A binder for this site on the WGR domain-containing protein from Methylococcaceae faced a mixed chemical problem. Hydrophobic side chains from helix and strand lay beside exposed backbone groups and polar side chains, so covering the greasy surface also meant finding partners for groups that would otherwise bond to water.

Target sequence: MLTPVAYLEARDPARNIHRAYSIAYGQDLFGNWIVETTYGRIGAKGRTIVTIVGNEDEALKYVQKSLKRRQTAPKRIGVGYENRQS

Starting nanobody (VHH): QVQLVESGGGLVQAGGSLRLACIASGRTSSINIVAWFRQAPGKEREFVAAIRWKVDFPYYGESVKGRFTISRDNAKNTVYLQMNRLKPEDTAVYFCAANDRPVPITSRESEFDFWGQGTQVTVSS

The two are predicted to dock like this:
Amino acid sequence: MLTPVAYLEARDPARNIHRAYSIAYGQDLFGNWIVETTYGRIGAKGRTIVTIVGNEDEALKYVQKSLKRRQTAPKRIGVGYENRQS
Amino acid sequence: QVQLVESGGGLVQAGGSLRLACIASGRTSSINIVAWFRQAPGKEREFVAAIRWKVDFPYYGESVKGRFTISRDNAKNTVYLQMNRLKPEDTAVYFCAANDRPVPITSRESEFDFWGQGTQVTVSS
């Protein structure tokens, strides 16, 4: 049962930038604490990476670190990730 | 359930600062997202800022980005809104809202089930 944290997009059509990022954390069916991240082109399936961590606090720290890395996108690719919802 | 009480509103001159607090009580361990909304006379309620209860990942409305900072203190069950460089157009009743739904961070007021009574902020020119 995973808690979704964020869904972000980075868009610059002029430079063909259409990136999606999502992140969630929680316990899997076996009770392991995990962080699940998905990367890819907006609208595509993307690549999902599952990281097993020791407890909830470690999951939250991993989520925090991962979200901070998305904040450096403007310096690297000239466009930032934006929260995409309602 | 969750109860929310706002404080820190008042009258301030343009260019000044105020810090609002939203104090949560009840089943605070179930909180997912806390947000601030505001409503000026004759206008619809507007999203100001949101933060997740357990992750320091804030989300800001465009009109306040760079001037307002949302933060949390879980030991006090409190979310703060630091409002800097205030403008007359920031005058409104500010509402704290929360949910316990497993959703991504959101600006949609329909996703929030628990609401405070509001605190008045008045910015004079």

Effects on binding were inferred from models of the complex, so structures and outcomes alike were computed rather than measured. Residues are numbered sequentially along each chain, not by an antibody scheme. Every mutation was made in the binder, and each trial was compared with the best design so far, called the baseline.

## Trial 1: F57Y/V103I

Binder Phe57, in CDR2, rested against target Ala6, Leu8 and Leu67, while Val103, in CDR3, only grazed target Pro4. F57Y/V103I was expected to enhance affinity and became the baseline. Tyr57 kept the old packing, reached target Asn83 and hydrogen-bonded to the backbone of target Tyr7, although binder Ile105 lost its backbone bond to target Val5. Ile103 remained peripheral. The new hydroxyl offered a plausible explanation, but this trial could not separate the two mutations.

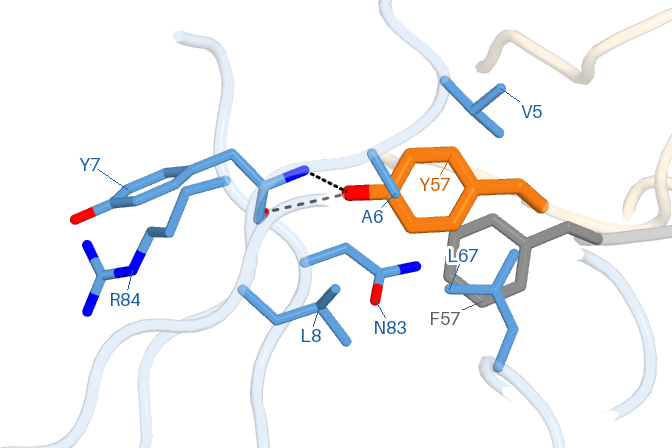
F57Y, with the old side chain in gray, the new one in orange and target residues, including Ala6, Tyr7, Leu8, Leu67 and Asn83, in blue. Dashes in these pictures mark polar contacts in a single prediction; the text counts only contacts that most of the models share.

## Trial 2: P104D

P104D replaced a CDR3 proline that lay against target Pro4. The mutation was expected to reduce affinity and was dropped. The variant could not be placed reliably on the target, but trading a rigid, nonpolar ring for a charge may have cost both packing and loop shape.

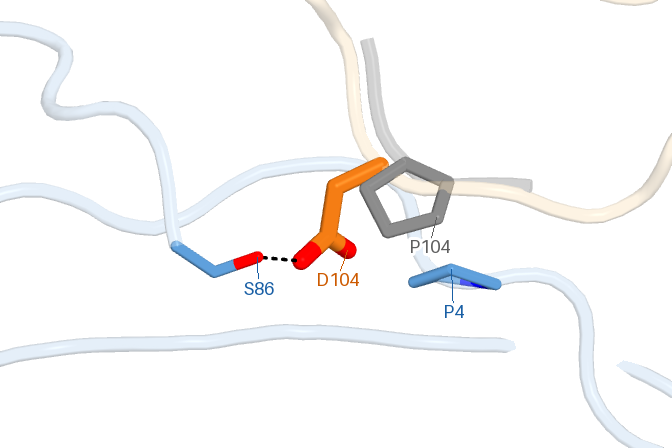
P104D beside target Pro4 and Ser86.

## Trial 3: Y59W

In CDR2, Tyr59 contacted target Asn83, Arg84 and Gln85, hydrogen-bonding to the last. Y59W was carried forward because it was expected to enhance affinity. Trp59 lay against Asn83 and Gln85 without that hydrogen bond. Binder Tyr57 gave up target Tyr7 and Leu8 but bonded to Asn83, binder Pro104 met target Ala6, and binder Ile105 recovered its backbone bond to target Val5. The broader ring may have seated both loops more favorably.

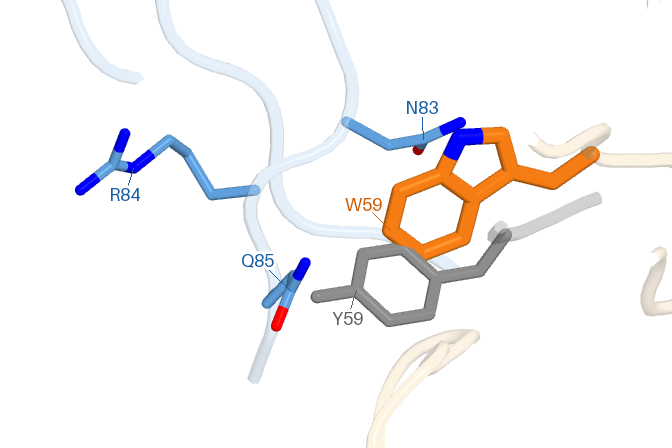
Y59W with target Asn83, Arg84 and Gln85.

## Trial 4: W59I

W59I exchanged the indole covering target Asn83 and Gln85 for a smaller, branched side chain. Reduced affinity was expected, so tryptophan stayed. Ile59 touched only Asn83, and binder Tyr57 lost both its packing and its hydrogen bond there. Hydrophobicity alone apparently could not substitute for a flat aromatic face.

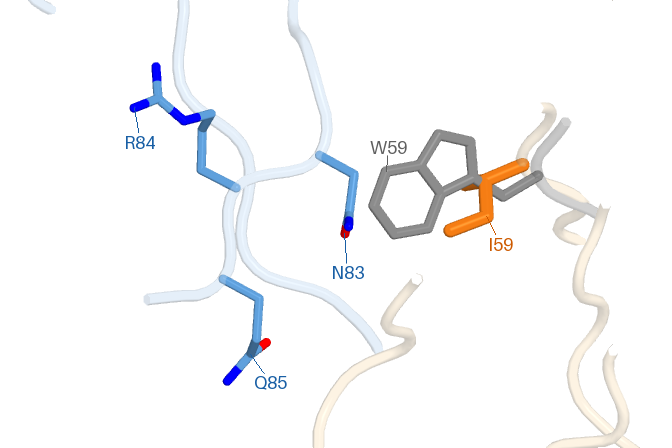
W59I with target Asn83, Arg84 and Gln85.

## Trial 5: Y57G

Y57G removed a side chain that contacted target Ala6, Leu67 and Asn83 and, in this model, hydrogen-bonded to target Gln71 and Asn83. The change was expected to reduce affinity and was not kept. Gly57 merely brushed Gln71 and Asn83, probably leaving the hydrophobic patch uncovered.

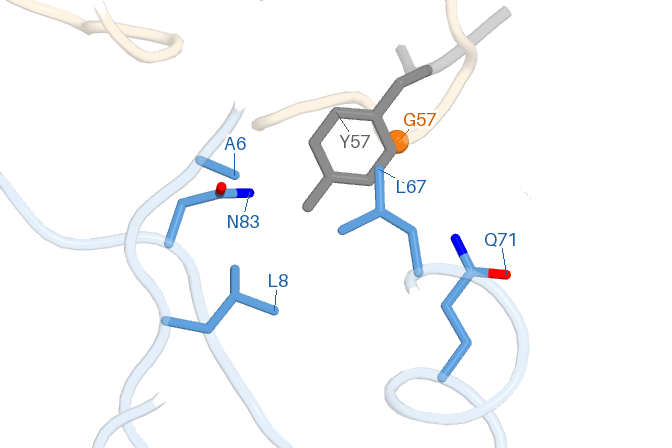
Y57G among target Ala6, Leu8, Leu67, Gln71 and Asn83.

## Trial 6: R52K

Arg52, in CDR2, hydrogen-bonded to the backbone of target Pro4 and Val5 and leaned on Val5. Expected to enhance affinity, R52K entered the baseline. Lys52 kept the Pro4 bond and the Val5 packing but lacked the Val5 bond, while binder Thr106 gained a hydrogen bond to target Gln85. Lysine's more compact charged group may have fitted better against the strand.

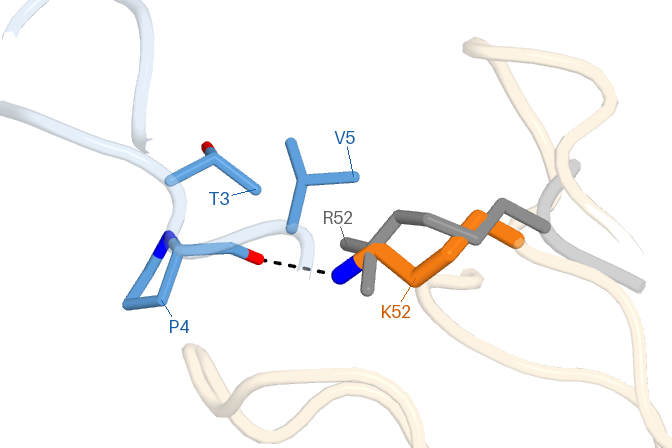
R52K next to target Thr3, Pro4 and Val5.

## Trial 7: S107D

S107D put a negative charge in CDR3, where serine made only glancing contact with target Gln85. Predicted affinity was essentially unchanged, and serine was retained. Asp107 was equally marginal to the interface, suggesting that its carboxylate could stay hydrated. Binder Asp56 lost its backbone bond to target Gln64 without an evident net cost.

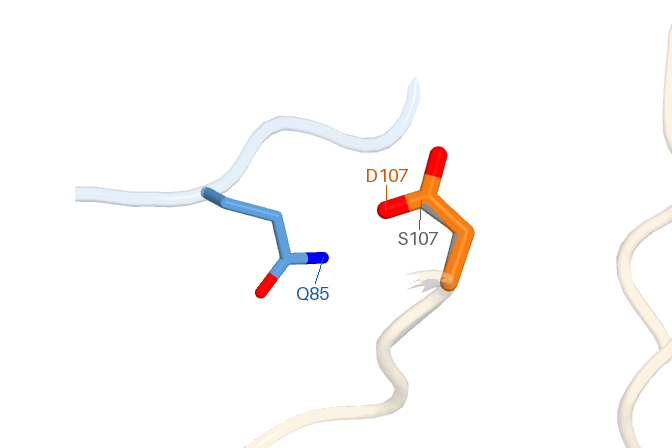
S107D near target Gln85.

## Trial 8: V55Q

Val55, in CDR2, nestled against target Val5, Tyr25 and Val63. V55Q was expected to reduce affinity, leaving the baseline as it was. Gln55 hydrogen-bonded to Tyr25 and, through its backbone, to target Gln64, but traded Val63 for target Leu60. Binder Asp56 lost its own bond to Gln64, and binder Glu62 came close to the like charge of target Glu82. The new bonds probably did not repay these changes and the cost of stripping water from an amide.

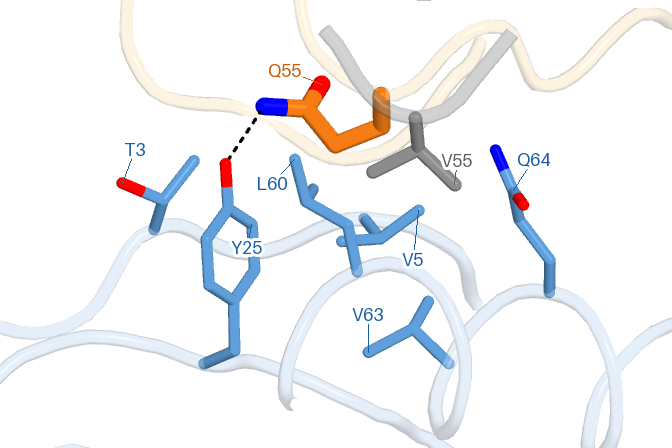
V55Q with target Val5, Tyr25, Leu60, Val63 and Gln64.

## Trial 9: S107F

S107F placed a large aromatic group where binder Ser107 skimmed target Gln85. It was expected to reduce affinity sharply and was discarded. No dependable binding arrangement emerged. Since aspartate had been tolerated, bulk or hydrophobicity may have disturbed CDR3.

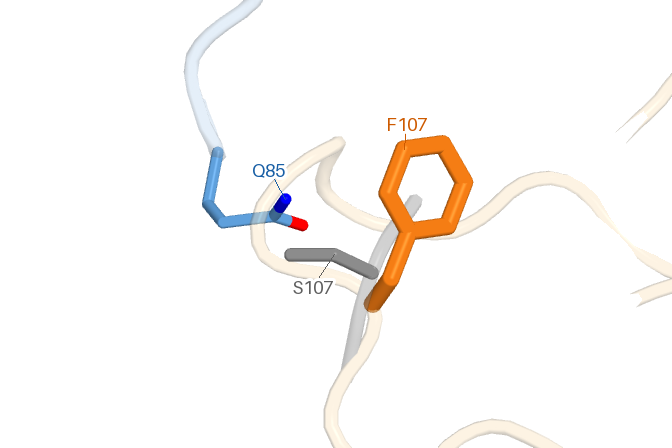
S107F laid onto the earlier design's pose, near target Gln85.

## Trial 10: Y57T

Binder Tyr57 spanned target Ala6, Leu67 and Asn83, with a hydrogen bond to Asn83. Y57T brought a large expected reduction in affinity, so tyrosine remained. The modelled complex was too uncertain to yield contacts. Threonine has a hydroxyl too, but presumably lacked the surface and reach of the ring.

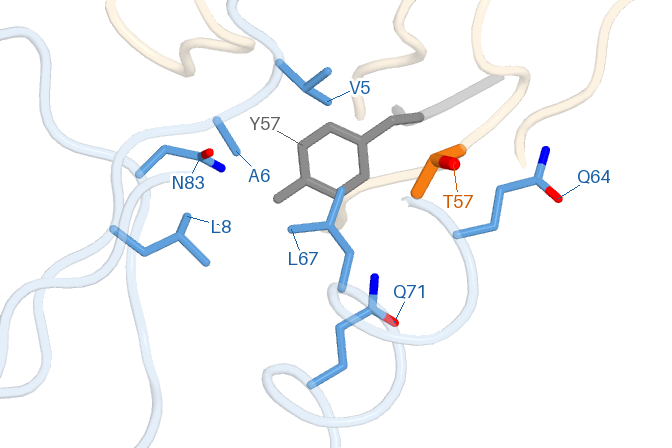
Y57T with target residues including Ala6, Leu67 and Asn83.

## Trial 11: S107G

S107G stripped the side chain from the binder serine that lightly touched target Gln85. This mutation was expected to reduce affinity greatly and was set aside. With the binder's placement unresolved, contacts could not explain the loss. Taken with the aspartate and phenylalanine results, it suggested that a small polar side chain supported a loop shape that glycine's flexibility undermined.

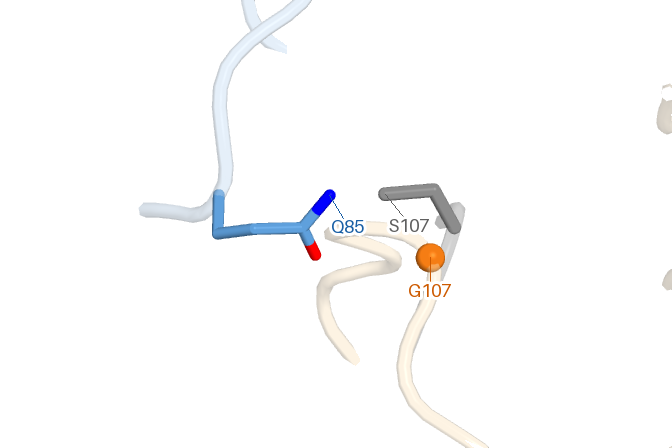
S107G superimposed on the earlier design's pose, beside target Gln85.

## Trial 12: I33Q

I33Q altered a CDR1 residue that had no consistent contact with the target. It was expected to enhance affinity and joined the baseline. Gln33 made no lasting contact either, so the interface did not explain the gain. An indirect effect on the neighboring loops was possible.

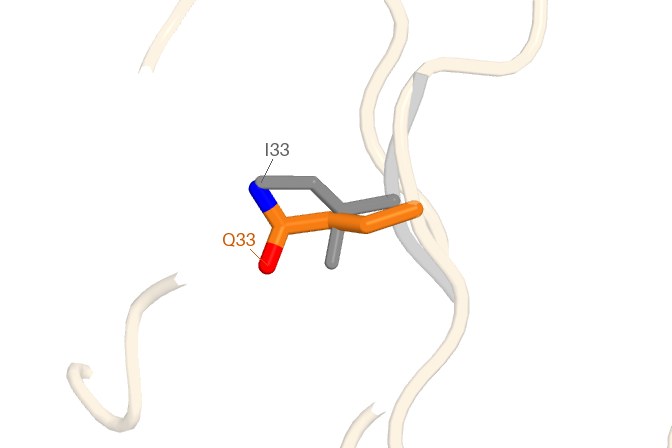
I33Q, with no target residue close enough to be drawn.

## Trial 13: I103L

Binder Ile103 sat at the fringe of target Pro4. I103L left expected affinity about the same and was not adopted. Leu103 was just as peripheral, which may explain why branching mattered little, even though binder Lys54 now touched target Leu60 and binder Ile105 touched target Ala6.

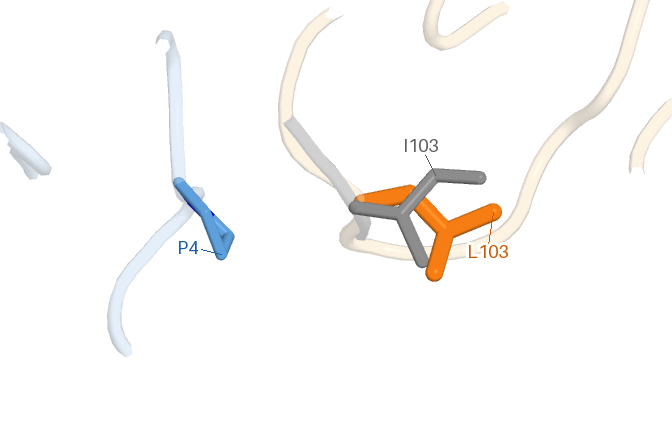
I103L beside target Pro4.

## Trial 14: D56E

D56E lengthened a CDR2 residue whose backbone hydrogen-bonded to target Gln64. No appreciable change in affinity was predicted, and aspartate stayed. The binder's new glutamate made the same bond, consistent with a main-chain interaction indifferent to an extra methylene.

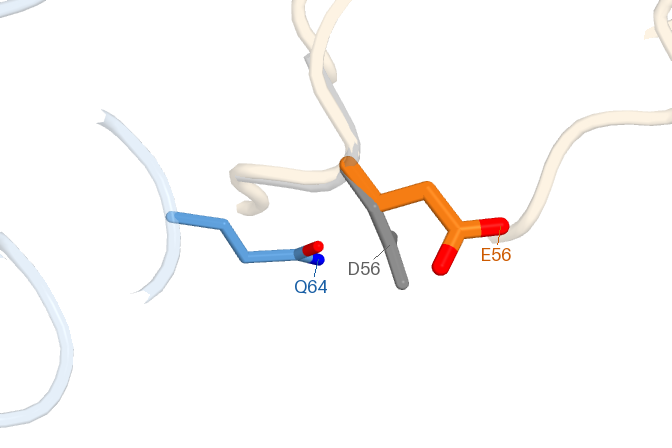
D56E next to target Gln64.

## Trial 15: P102L

Pro102, in CDR3, made faint contact with target Leu2 and Pro4. P102L was expected to be neutral for affinity and was not retained. Leu102 settled against target Met1 and Thr3, and binder Pro104 reached target Tyr7. Chain ends are often mobile, so packing there may have earned little.

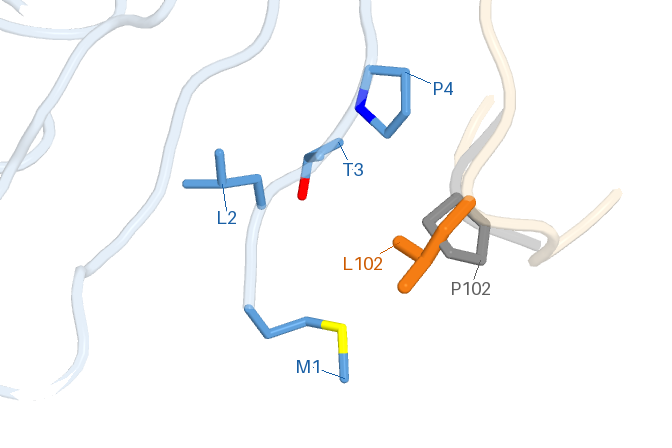
P102L with target Met1, Leu2, Thr3 and Pro4.

## Trial 16: K54R

Lys54, in CDR2, formed a salt bridge with target Glu56. With K54R, predicted affinity held about steady, so the baseline kept lysine. Arg54 preserved the bridge and added contact with target Leu60, suggesting that either positive group could serve.

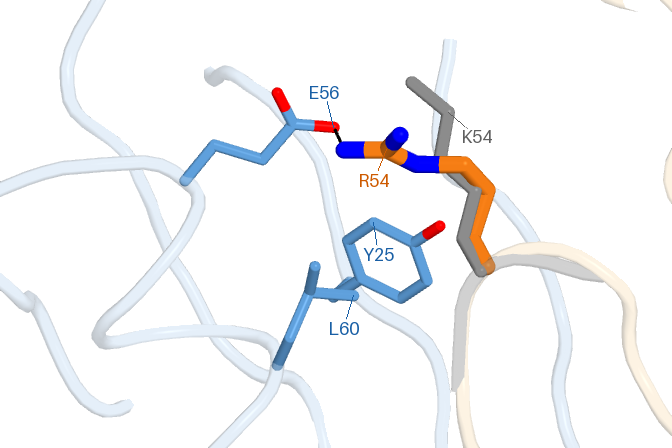
K54R with target Tyr25, Glu56 and Leu60.

## Trial 17: Y57F

Y57F removed only the hydroxyl from the binder tyrosine that lay against target Ala6, Leu67 and Asn83 and bonded to Asn83. The mutation was expected to reduce affinity substantially and was rejected. Phe57 still covered Ala6 and Leu67 but lost Asn83. New contacts from binder Trp59 to target Leu8 and Glu82, and from the backbone of binder Ile105 to Asn83, did not compensate. This comparison isolated the hydroxyl, whose value in this baseline probably came from its bond to Asn83.

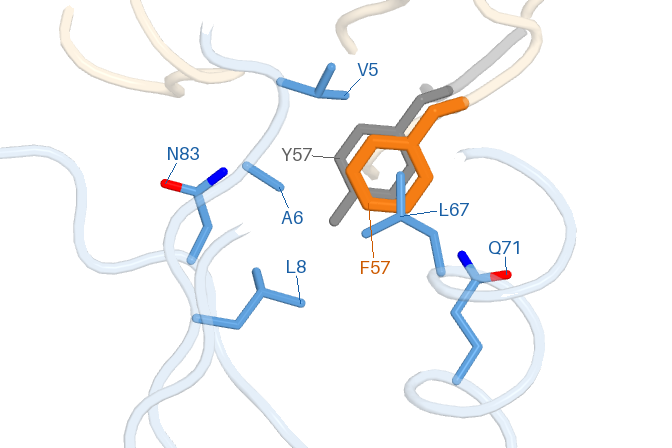
Y57F among target Ala6, Leu8, Leu67 and Asn83.

## Trial 18: Y57I

Y57I substituted a branched aliphatic group for the binder tyrosine linking target Ala6 and Leu67 with Asn83. A steep reduction in affinity was expected, and the baseline stood. The binder shifted, bringing Ile57 onto target Val5 and Val63 while binder Lys52 and Val55 lost their packing against Val5. Binder Trp59 gained contacts with target Leu8 and Gln71. Isoleucine apparently found other hydrophobic partners at the expense of the arrangement tyrosine had supported.

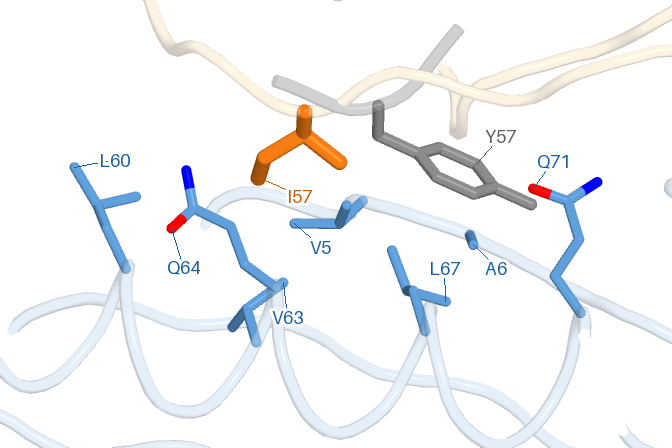
Y57I with target residues including Val5, Ala6, Val63 and Leu67.

## The resulting design

The best design was the baseline established in trial 12, carrying I33Q/R52K/F57Y/Y59W/V103I. Together these mutations were expected to enhance affinity greatly over the start, although the interface was predicted with only moderate confidence.

Final sequence: QVQLVESGGGLVQAGGSLRLACIASGRTSSINQVAWFRQAPGKEREFVAAIKWKVDYPWYGESVKGRFTISRDNAKNTVYLQMNRLKPEDTAVYFCAANDRPIPITSRESEFDFWGQGTQVTVSS

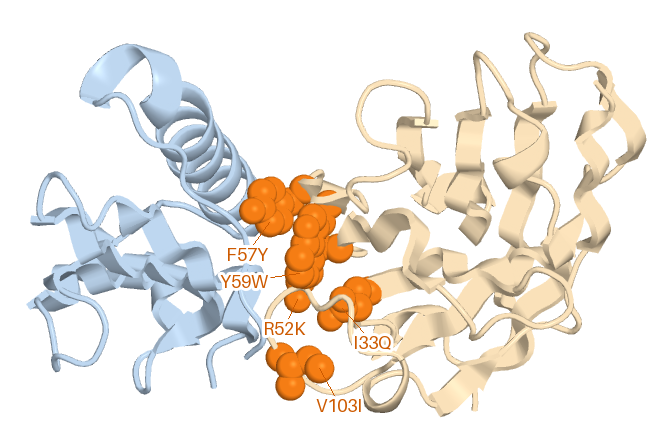
The whole final complex, with the target in pale blue, the binder in pale orange and side chains that differ from the start as orange spheres.

## What this target wants from a binder

The predictions favored an interface carried mainly by CDR2. The clearest preference was for tyrosine at binder position 57, with its ring against target Ala6 and Leu67 and a hydrogen bond to target Asn83. Position 59 did best with a broad tryptophan ring beside Asn83, and position 55 with a compact, nonpolar valine against target Val5, Tyr25 and Val63. Lysine was preferred to arginine at 52, facing the backbone of target Pro4, whereas either served at 54, opposite target Glu56.

Main-chain bonds joined binder Asp56 to target Gln64 and binder Ile105 to target Val5. In CDR3, the models favored proline at 104 and a small polar residue at 107, while tolerating leucine at 102 or 103. Glutamine was favored at binder position 33 for no visible interfacial reason.

The predictions argued against removing the ring or hydroxyl at binder position 57, and against isoleucine at 59, glutamine at 55, aspartate at 104, and glycine or phenylalanine at 107.